The target is an orphan protein.

Target sequence: MSEIQFLNVDLELESKHDISALVEDLKRNAVVLHYDKDDYRELARIESSAEVTSPNKAINHLCELIESCSKAALKQWLGCKKRTFDIGFTSGTSPKCYSQAIDVDTLLRISAIGAGIEITLYPIEK

Starting minibinder: SEEAREEALRDVFQAYKEVEDIANLIVEAAEKIEKTKDGEELKKLISIYRRLLRRHARAKIRYENAVDFFRRQ

Here is the predicted structure of the unmutated complex.
Amino acid sequence: MSEIQFLNVDLELESKHDISALVEDLKRNAVVLHYDKDDYRELARIESSAEVTSPNKAINHLCELIESCSKAALKQWLGCKKRTFDIGFTSGTSPKCYSQAIDVDTLLRISAIGAGIEITLYPIEK
Amino acid sequence: SEEAREEALRDVFQAYKEVEDIANLIVEAAEKIEKTKDGEELKKLISIYRRLLRRHARAKIRYENAVDFFRRQ
């Protein structure tokens, strides 16, 4: 019996411009899993360092970090081509129906900072 | 299309770089664990280390998915 689980929310960033100030501000209270620069773009993948049990809590924590960034970091945020909360789950067979909610207050907060949502289902691990 | 194929290949390289970056974070955590004497700080470092191992496994899956997608282009 494989179990469906919420894993975490990753903040995904893509920009044709520098995002180093944004990454430095977020790094203070989040884990930077990846930050890469090449000739085409800058990319980052960041997740909350806090223990989170739901997409709603994880997104609200990340929103708080973004909302409290310096002016320089917020300018970089607004210039990003991609600003996405990637919600991760394992796939599975139990429970037969699995639900996670994002409440209206959280949706408004996501919209206010100009972010999108993505859902990623990972295969069952042994 | 050629443009879609080139974008897919760039995504493969970026996913691989993510796997490498998380592997480096794991090494850094292991080095800190080795140097840490305080029991409470050690517990925190071990928790971080274990979390990074799980993230590394997920990054590998994203890399494999990117390779599969590229092959279909």

All structures and binding outcomes here are predictions from modeled target–binder complexes, not measurements.

## Mutant 1: Leu25Met

Leu25, on the binder's first helix, rests against the target's Leu33. Methionine is about as likely to bind, by the model, so the starting design remains the current lead. Met25 only grazes target residues Val31, Val32 and Leu33, suggesting that its extra reach adds no useful packing.

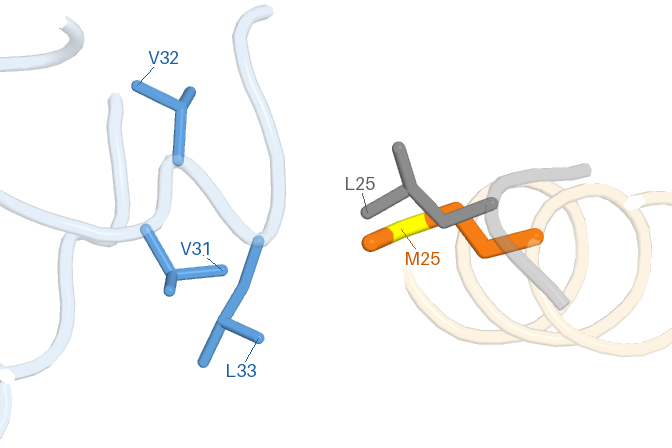
Leu25Met, with the old side chain in gray, the new one in orange, and target residues Val31, Val32 and Leu33 in blue. Here and below, any dashes link polar atoms that lie close in one sampled model; the text follows the consensus of the predictions, so the two can differ.

## Mutant 2: Lys17Glu

Lys17 in helix 1 lies against the target's Asp36 and forms a salt bridge with it. The calculation is indifferent to reversing the charge, and lysine stays. Glu17 just brushes target His34, while binder Ser47 gains a hydrogen bond to target Glu51. The lost salt bridge may be worth little.

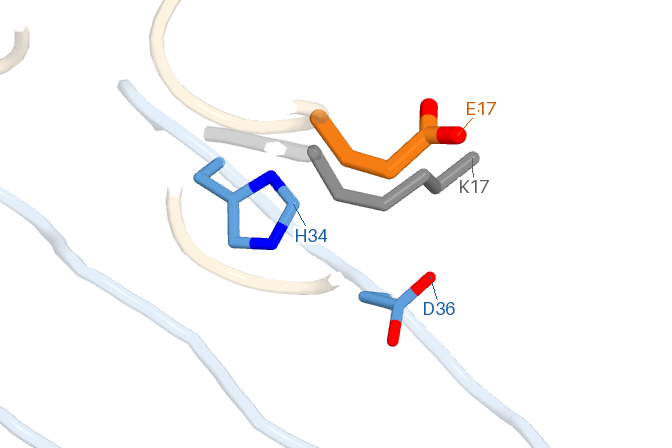
Lys17Glu beside target His34 and Asp36.

## Mutant 3: Gln14His

Gln14 in helix 1 hydrogen-bonds to the target's Asp36 and Asp38 and touches its Leu43. The histidine mutant outperforms the start in silico and becomes the current lead.

His14 keeps those interactions, adds a backbone hydrogen bond with target His34, and settles against the strand from Asp36 through Lys37 to Asp38. Its flat, polar ring probably improves the fit while still satisfying the aspartates. The gain comes even though binder Lys17 loses its salt bridge.

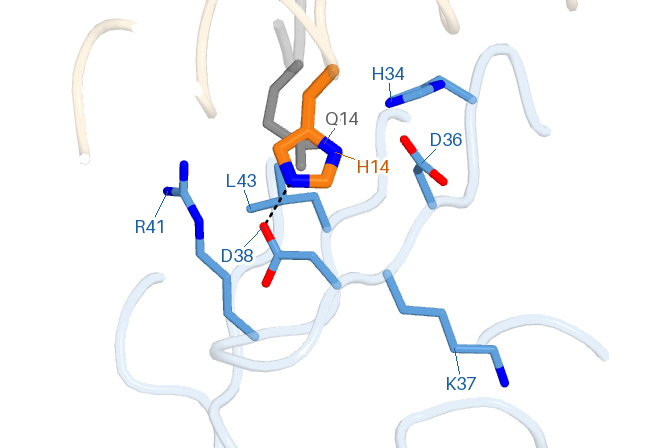
Gln14His with target His34, Asp36, Lys37, Asp38 and Leu43.

## Mutant 4: His14Asn

Asparagine replaces the histidine lying along target residues Asp36 to Asp38. The two perform about equally in silico, and His14 is kept. Asn14 contacts only target Leu43, but binder Lys17 regains its salt bridge to Asp36. That may compensate, though the contacts do not fully explain the tie.

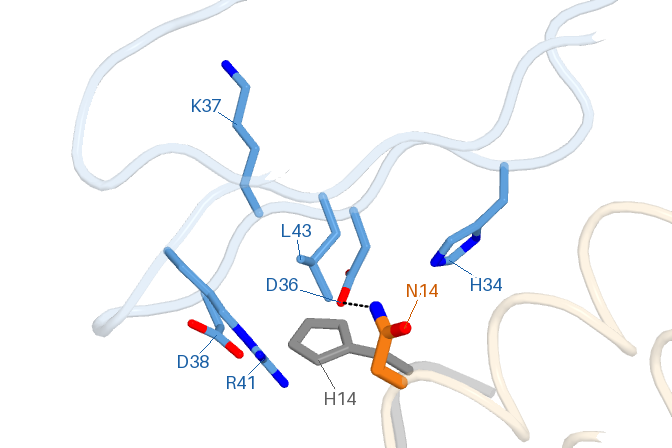
His14Asn near target Asp36, Asp38 and Leu43.

## Mutant 5: Glu18His

Glu18 in helix 1 leans on the target's His34 and forms a salt bridge with its Arg45. Histidine is neither favored nor disfavored by the calculation, leaving the current lead unchanged. His18 packs against target Leu33, His34 and Arg45, and binder Arg62 picks up a salt bridge to target Asp86. These contacts plausibly offset the missing ion pair.

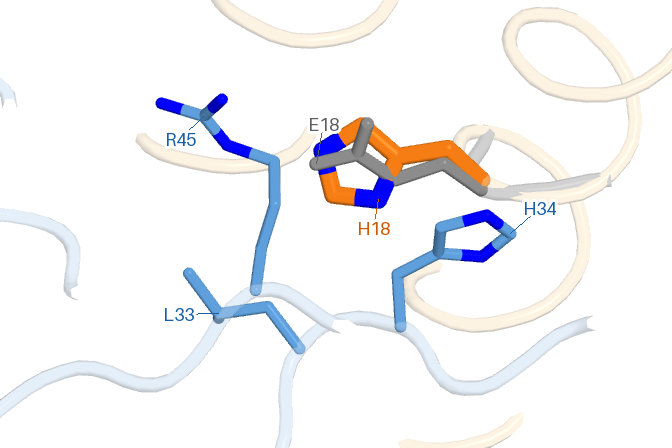
Glu18His with target Leu33, His34 and Arg45.

## Mutant 6: Glu18Lys

The same glutamate, paired with target Arg45, now becomes lysine. This mutant is far less likely to bind, by the model, and Glu18 stays. No reliable bound arrangement emerges, so its contacts cannot be read. A reasonable inference is that lysine turns attraction to Arg45 into repulsion, which a mostly neutral histidine avoids.

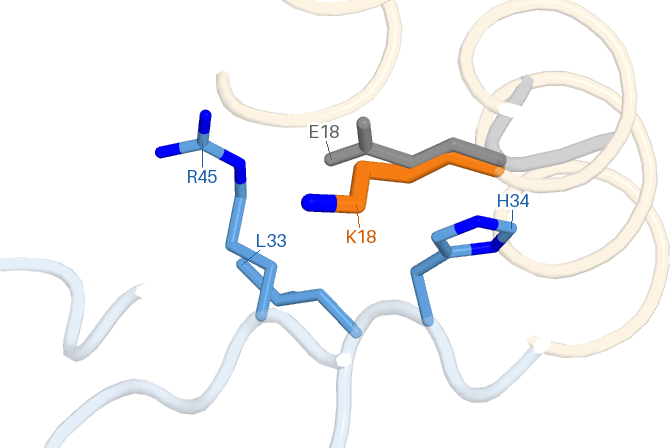
Glu18Lys laid onto the current lead's pose, near target Leu33, His34 and Arg45.

## Mutant 7: Arg58Leu

In helix 2, Arg58 sits against the target's Leu7 and Tyr122. Leucine is favored by the calculation and joins His14 in the current lead.

Leu58 touches the same residues, and binder Arg54 now also reaches Leu7, although binder Arg55 ends up near the like-charged target Arg45. Leucine probably suits this patch because it covers hydrophobic surface without bringing a charge that needs water or a partner.

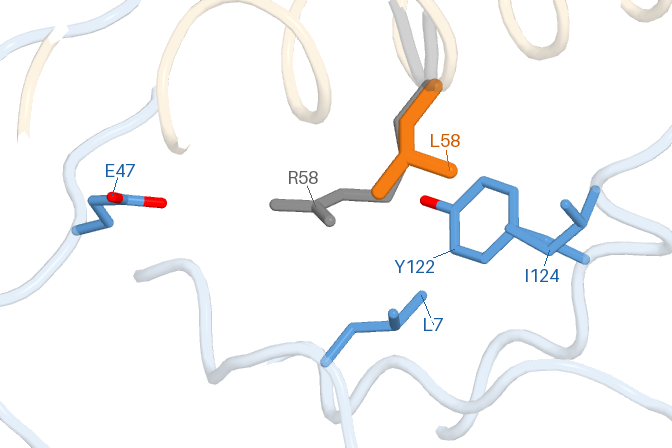
Arg58Leu with target Leu7, Glu47, Tyr122 and Ile124.

## Mutant 8: Asn24Asp

Asn24 in helix 1 has no lasting contact with the target. Aspartate makes no real difference in silico and is not carried forward. It finds no partner either, so the added charge is presumably too distant to matter.

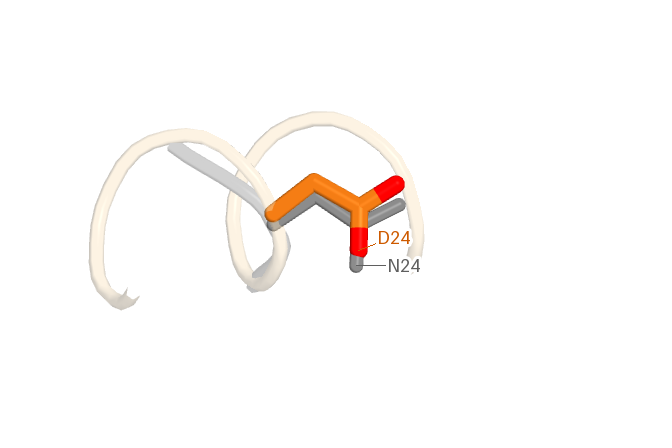
Asn24Asp, with no target residue near enough to show.

## Mutant 9: Arg10Lys

Arg10, early in helix 1, lies against the target's Tyr40. The lysine mutant underperforms the current lead in silico and is dropped. Lys10 still touches Tyr40, and the binder even gains contacts through Leu25 and Ser47, so the contacts do not explain the decline. Arginine's flat guanidinium group may simply suit the aromatic ring better.

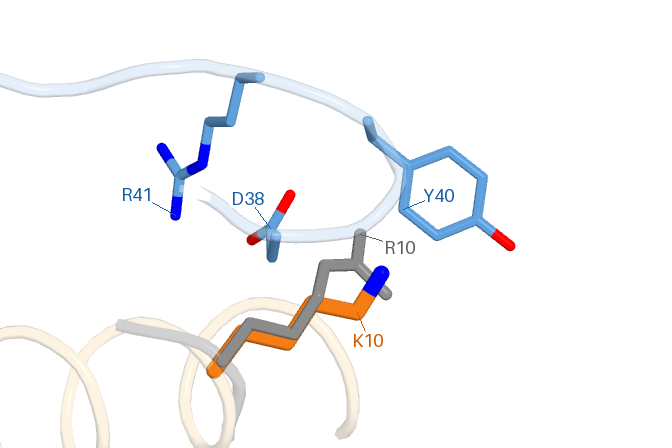
Arg10Lys beside target Asp38, Tyr40 and Arg41.

## Mutant 10: Ile22Trp

Ile22 in helix 1 makes a hydrophobic contact with target Leu33. Tryptophan is strongly disfavored by the calculation, so isoleucine remains.

Trp22 still meets Leu33, but binder His14 loses contact with target Lys37, and binder Lys17 with target Asp36. Binder Arg51 also loses its hydrogen bond to the backbone of target Ser48. Such scattered losses suggest that the bulky ring disturbs how both helices sit.

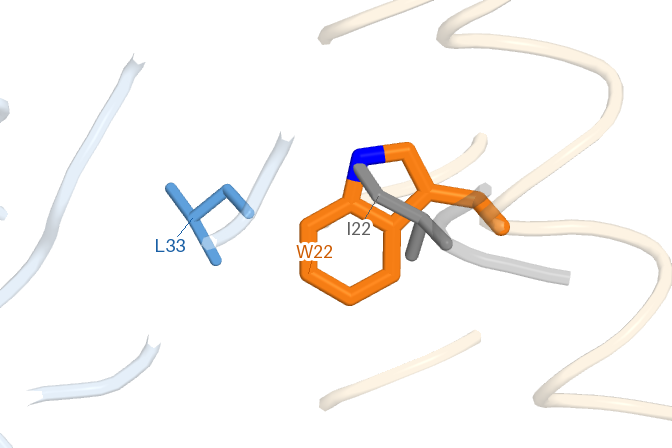
Ile22Trp next to target Leu33.

## Mutant 11: His14Leu

Leucine takes the place of His14, which hydrogen-bonds to target Asp36 and Asp38. By the model, the mutant is less likely to bind, and the current lead stands.

Leu14 retains only the contact with target Leu43, and binder Lys17 recovers its salt bridge, much as with asparagine. The difference may be that a nonpolar side chain is a poorer neighbor for the aspartates. Binder Arg54 also slips off target Leu7.

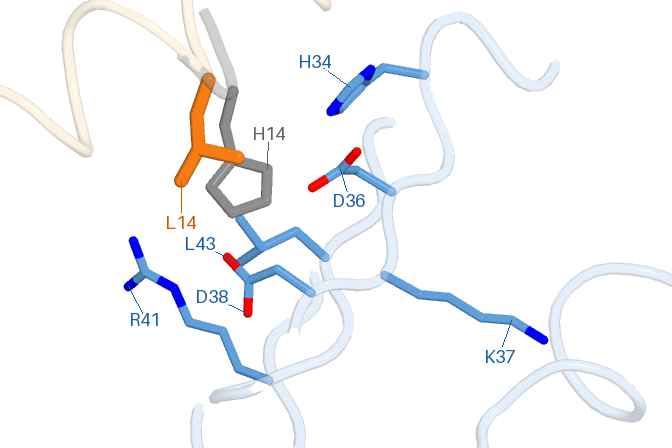
His14Leu with target Asp36, Asp38 and Leu43.

## Mutant 12: His14Tyr

Here the histidine ring, fitted against target Asp36, Lys37 and Asp38, is exchanged for tyrosine. The mutant underperforms by a wide margin in silico, and His14 stays.

Tyr14 touches target Asp36, Asp38, Arg41 and Leu43 and hydrogen-bonds to Asp38, but the bonds to His34 and Asp36 are gone. Tyrosine is probably too large to reproduce histidine's geometry, so a ring alone does not seem sufficient.

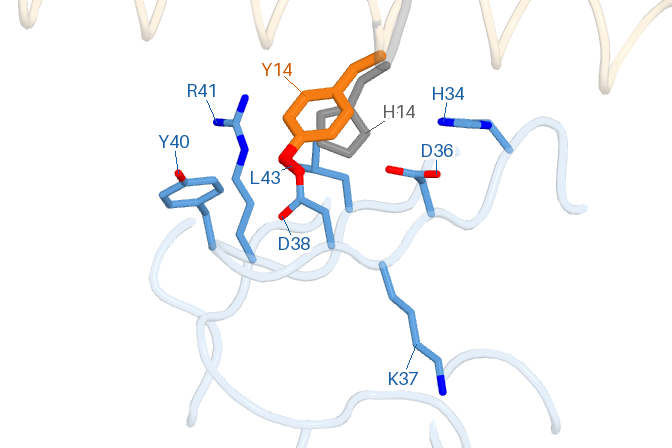
His14Tyr among target Asp36, Asp38, Arg41 and Leu43.

## Mutant 13: Ile61Tyr

Ile61 in helix 2 rests on target Tyr122. The calculation has no clear preference between it and tyrosine, so isoleucine is retained. Tyr61 covers target Pro123 as well as Tyr122. Meanwhile, binder Arg55 loses both a salt bridge to target Asp10 and its closeness to target Arg45, changes that may cancel.

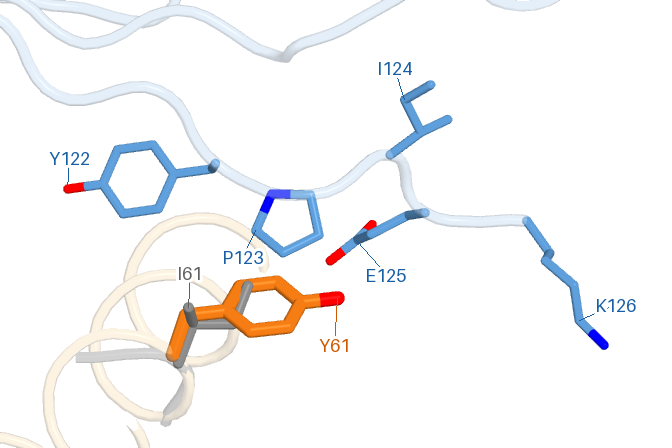
Ile61Tyr alongside target residues Tyr122 through Lys126.

## Mutant 14: Asp11Val

Asp11 in helix 1 forms a salt bridge with target Arg41. Valine comes out level in silico and is not adopted. Val11 makes no stable contact, but binder Glu7 takes over the bridge, which may cover the loss even with binder Arg10 now close to Arg41.

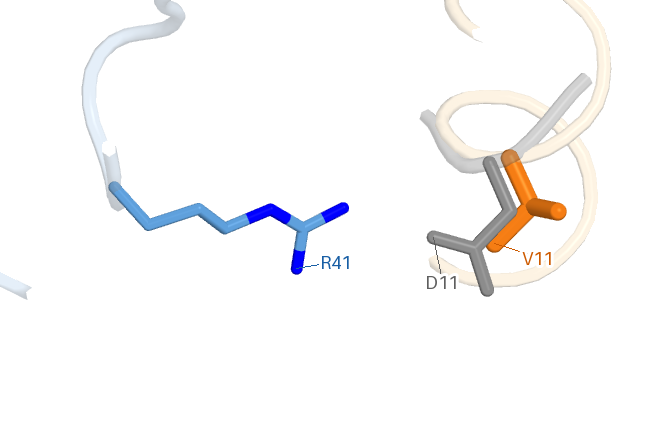
Asp11Val near target Arg41.

## Mutant 15: Glu64Tyr

Glu64, late in helix 2, has no regular partner on the target. With tyrosine, binding is about equally likely by the model, and the current lead is unchanged. Tyr64 also fails to engage, suggesting that this position lies outside the working interface.

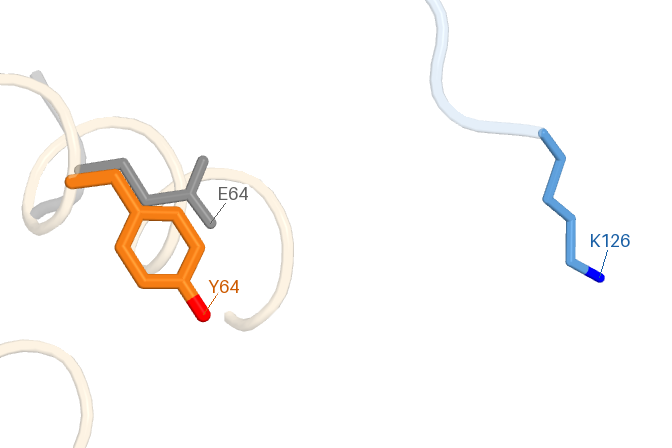
Glu64Tyr with target Lys126.

## Mutant 16: Arg55Ala

Arg55 in helix 2 forms salt bridges with the target's Asp10 and Glu47, packs against its Leu33 and Glu47, and sits near its Arg45. The alanine mutant is more likely to bind, by the model, and becomes the current lead.

Ala55 touches only Leu33, which binder Leu25 now contacts again, while binder Arg51 loses its own salt bridge to Glu47. Removing a long, charged side chain may ease repulsion from Arg45 and let the helices settle around Leu33, apparently outweighing the lost ion pairs.

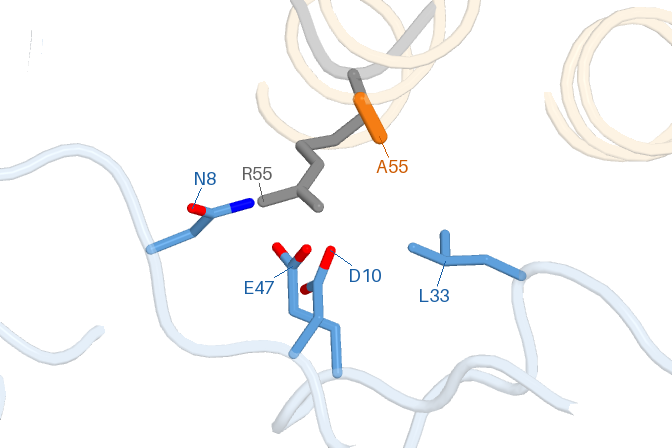
Arg55Ala with target Asn8, Asp10, Leu33 and Glu47.

## Mutant 17: Lys17Ile

In the current lead, Lys17 lies against target His34 and Asp36 without a salt bridge. Isoleucine performs about the same in silico, so lysine stays. Ile17 keeps only the His34 contact, and binder His14 no longer packs against Asp36. Together with the glutamate result, this suggests a tolerant position.

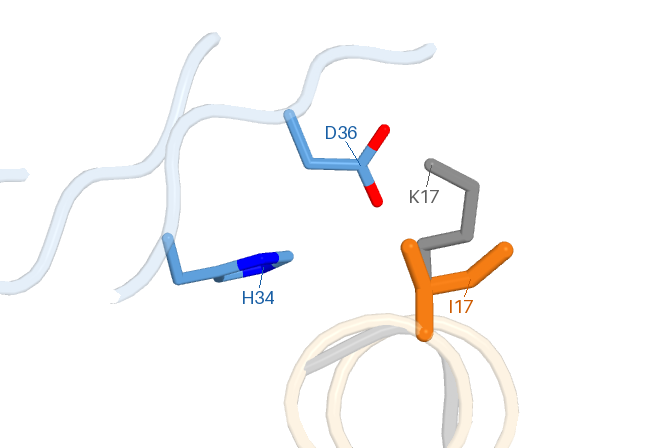
Lys17Ile beside target His34 and Asp36.

## Mutant 18: Glu64Gln

This mutation neutralizes Glu64, which still makes no persistent target contact. The calculation favors neither version, and glutamate is kept. Gln64 is equally unengaged, so charge here seems unimportant.

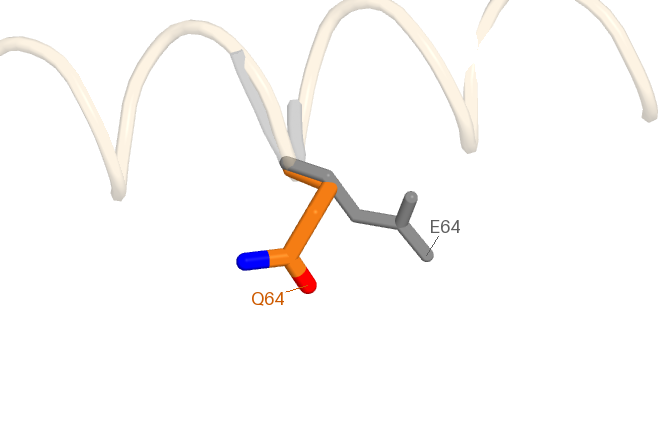
Glu64Gln, with no target residue close enough to draw.

## What the target wants

The best design overall is Gln14His/Arg55Ala/Arg58Leu, which by the model is far more likely to bind than the start.

Final sequence: SEEAREEALRDVFHAYKEVEDIANLIVEAAEKIEKTKDGEELKKLISIYRRLLRAHALAKIRYENAVDFFRRQ

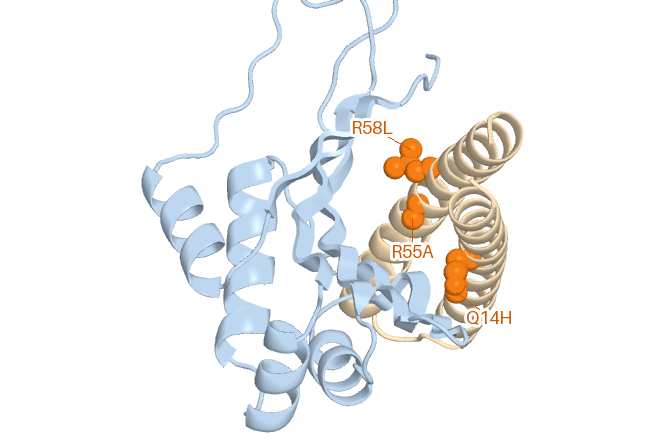
The final complex, with the target in pale blue, the binder in pale orange, and Gln14His/Arg55Ala/Arg58Leu as orange spheres.

On binder helix 1, the predictions favor a modestly sized polar residue at position 14, with histidine fitting closely against target Asp36 and Asp38. They prefer arginine to lysine at position 10, against target Tyr40. At position 18, facing target Arg45, they accept glutamate or histidine.

The target's hydrophobic patches are predicted to suit compact nonpolar side chains. Binder Ile22, Leu25 and Ala55 gather around target Leu33, while binder Leu58 covers target Leu7 and Tyr122, flanked by binder Arg54 and Ile61. Binder positions 11, 17, 24, 25, 61 and 64 tolerate the substitutions tried, and several salt bridges appear dispensable.

The predictions argue against leucine or tyrosine at binder position 14, a positive charge at 18, tryptophan's bulk at 22, and arginine at 55 or 58.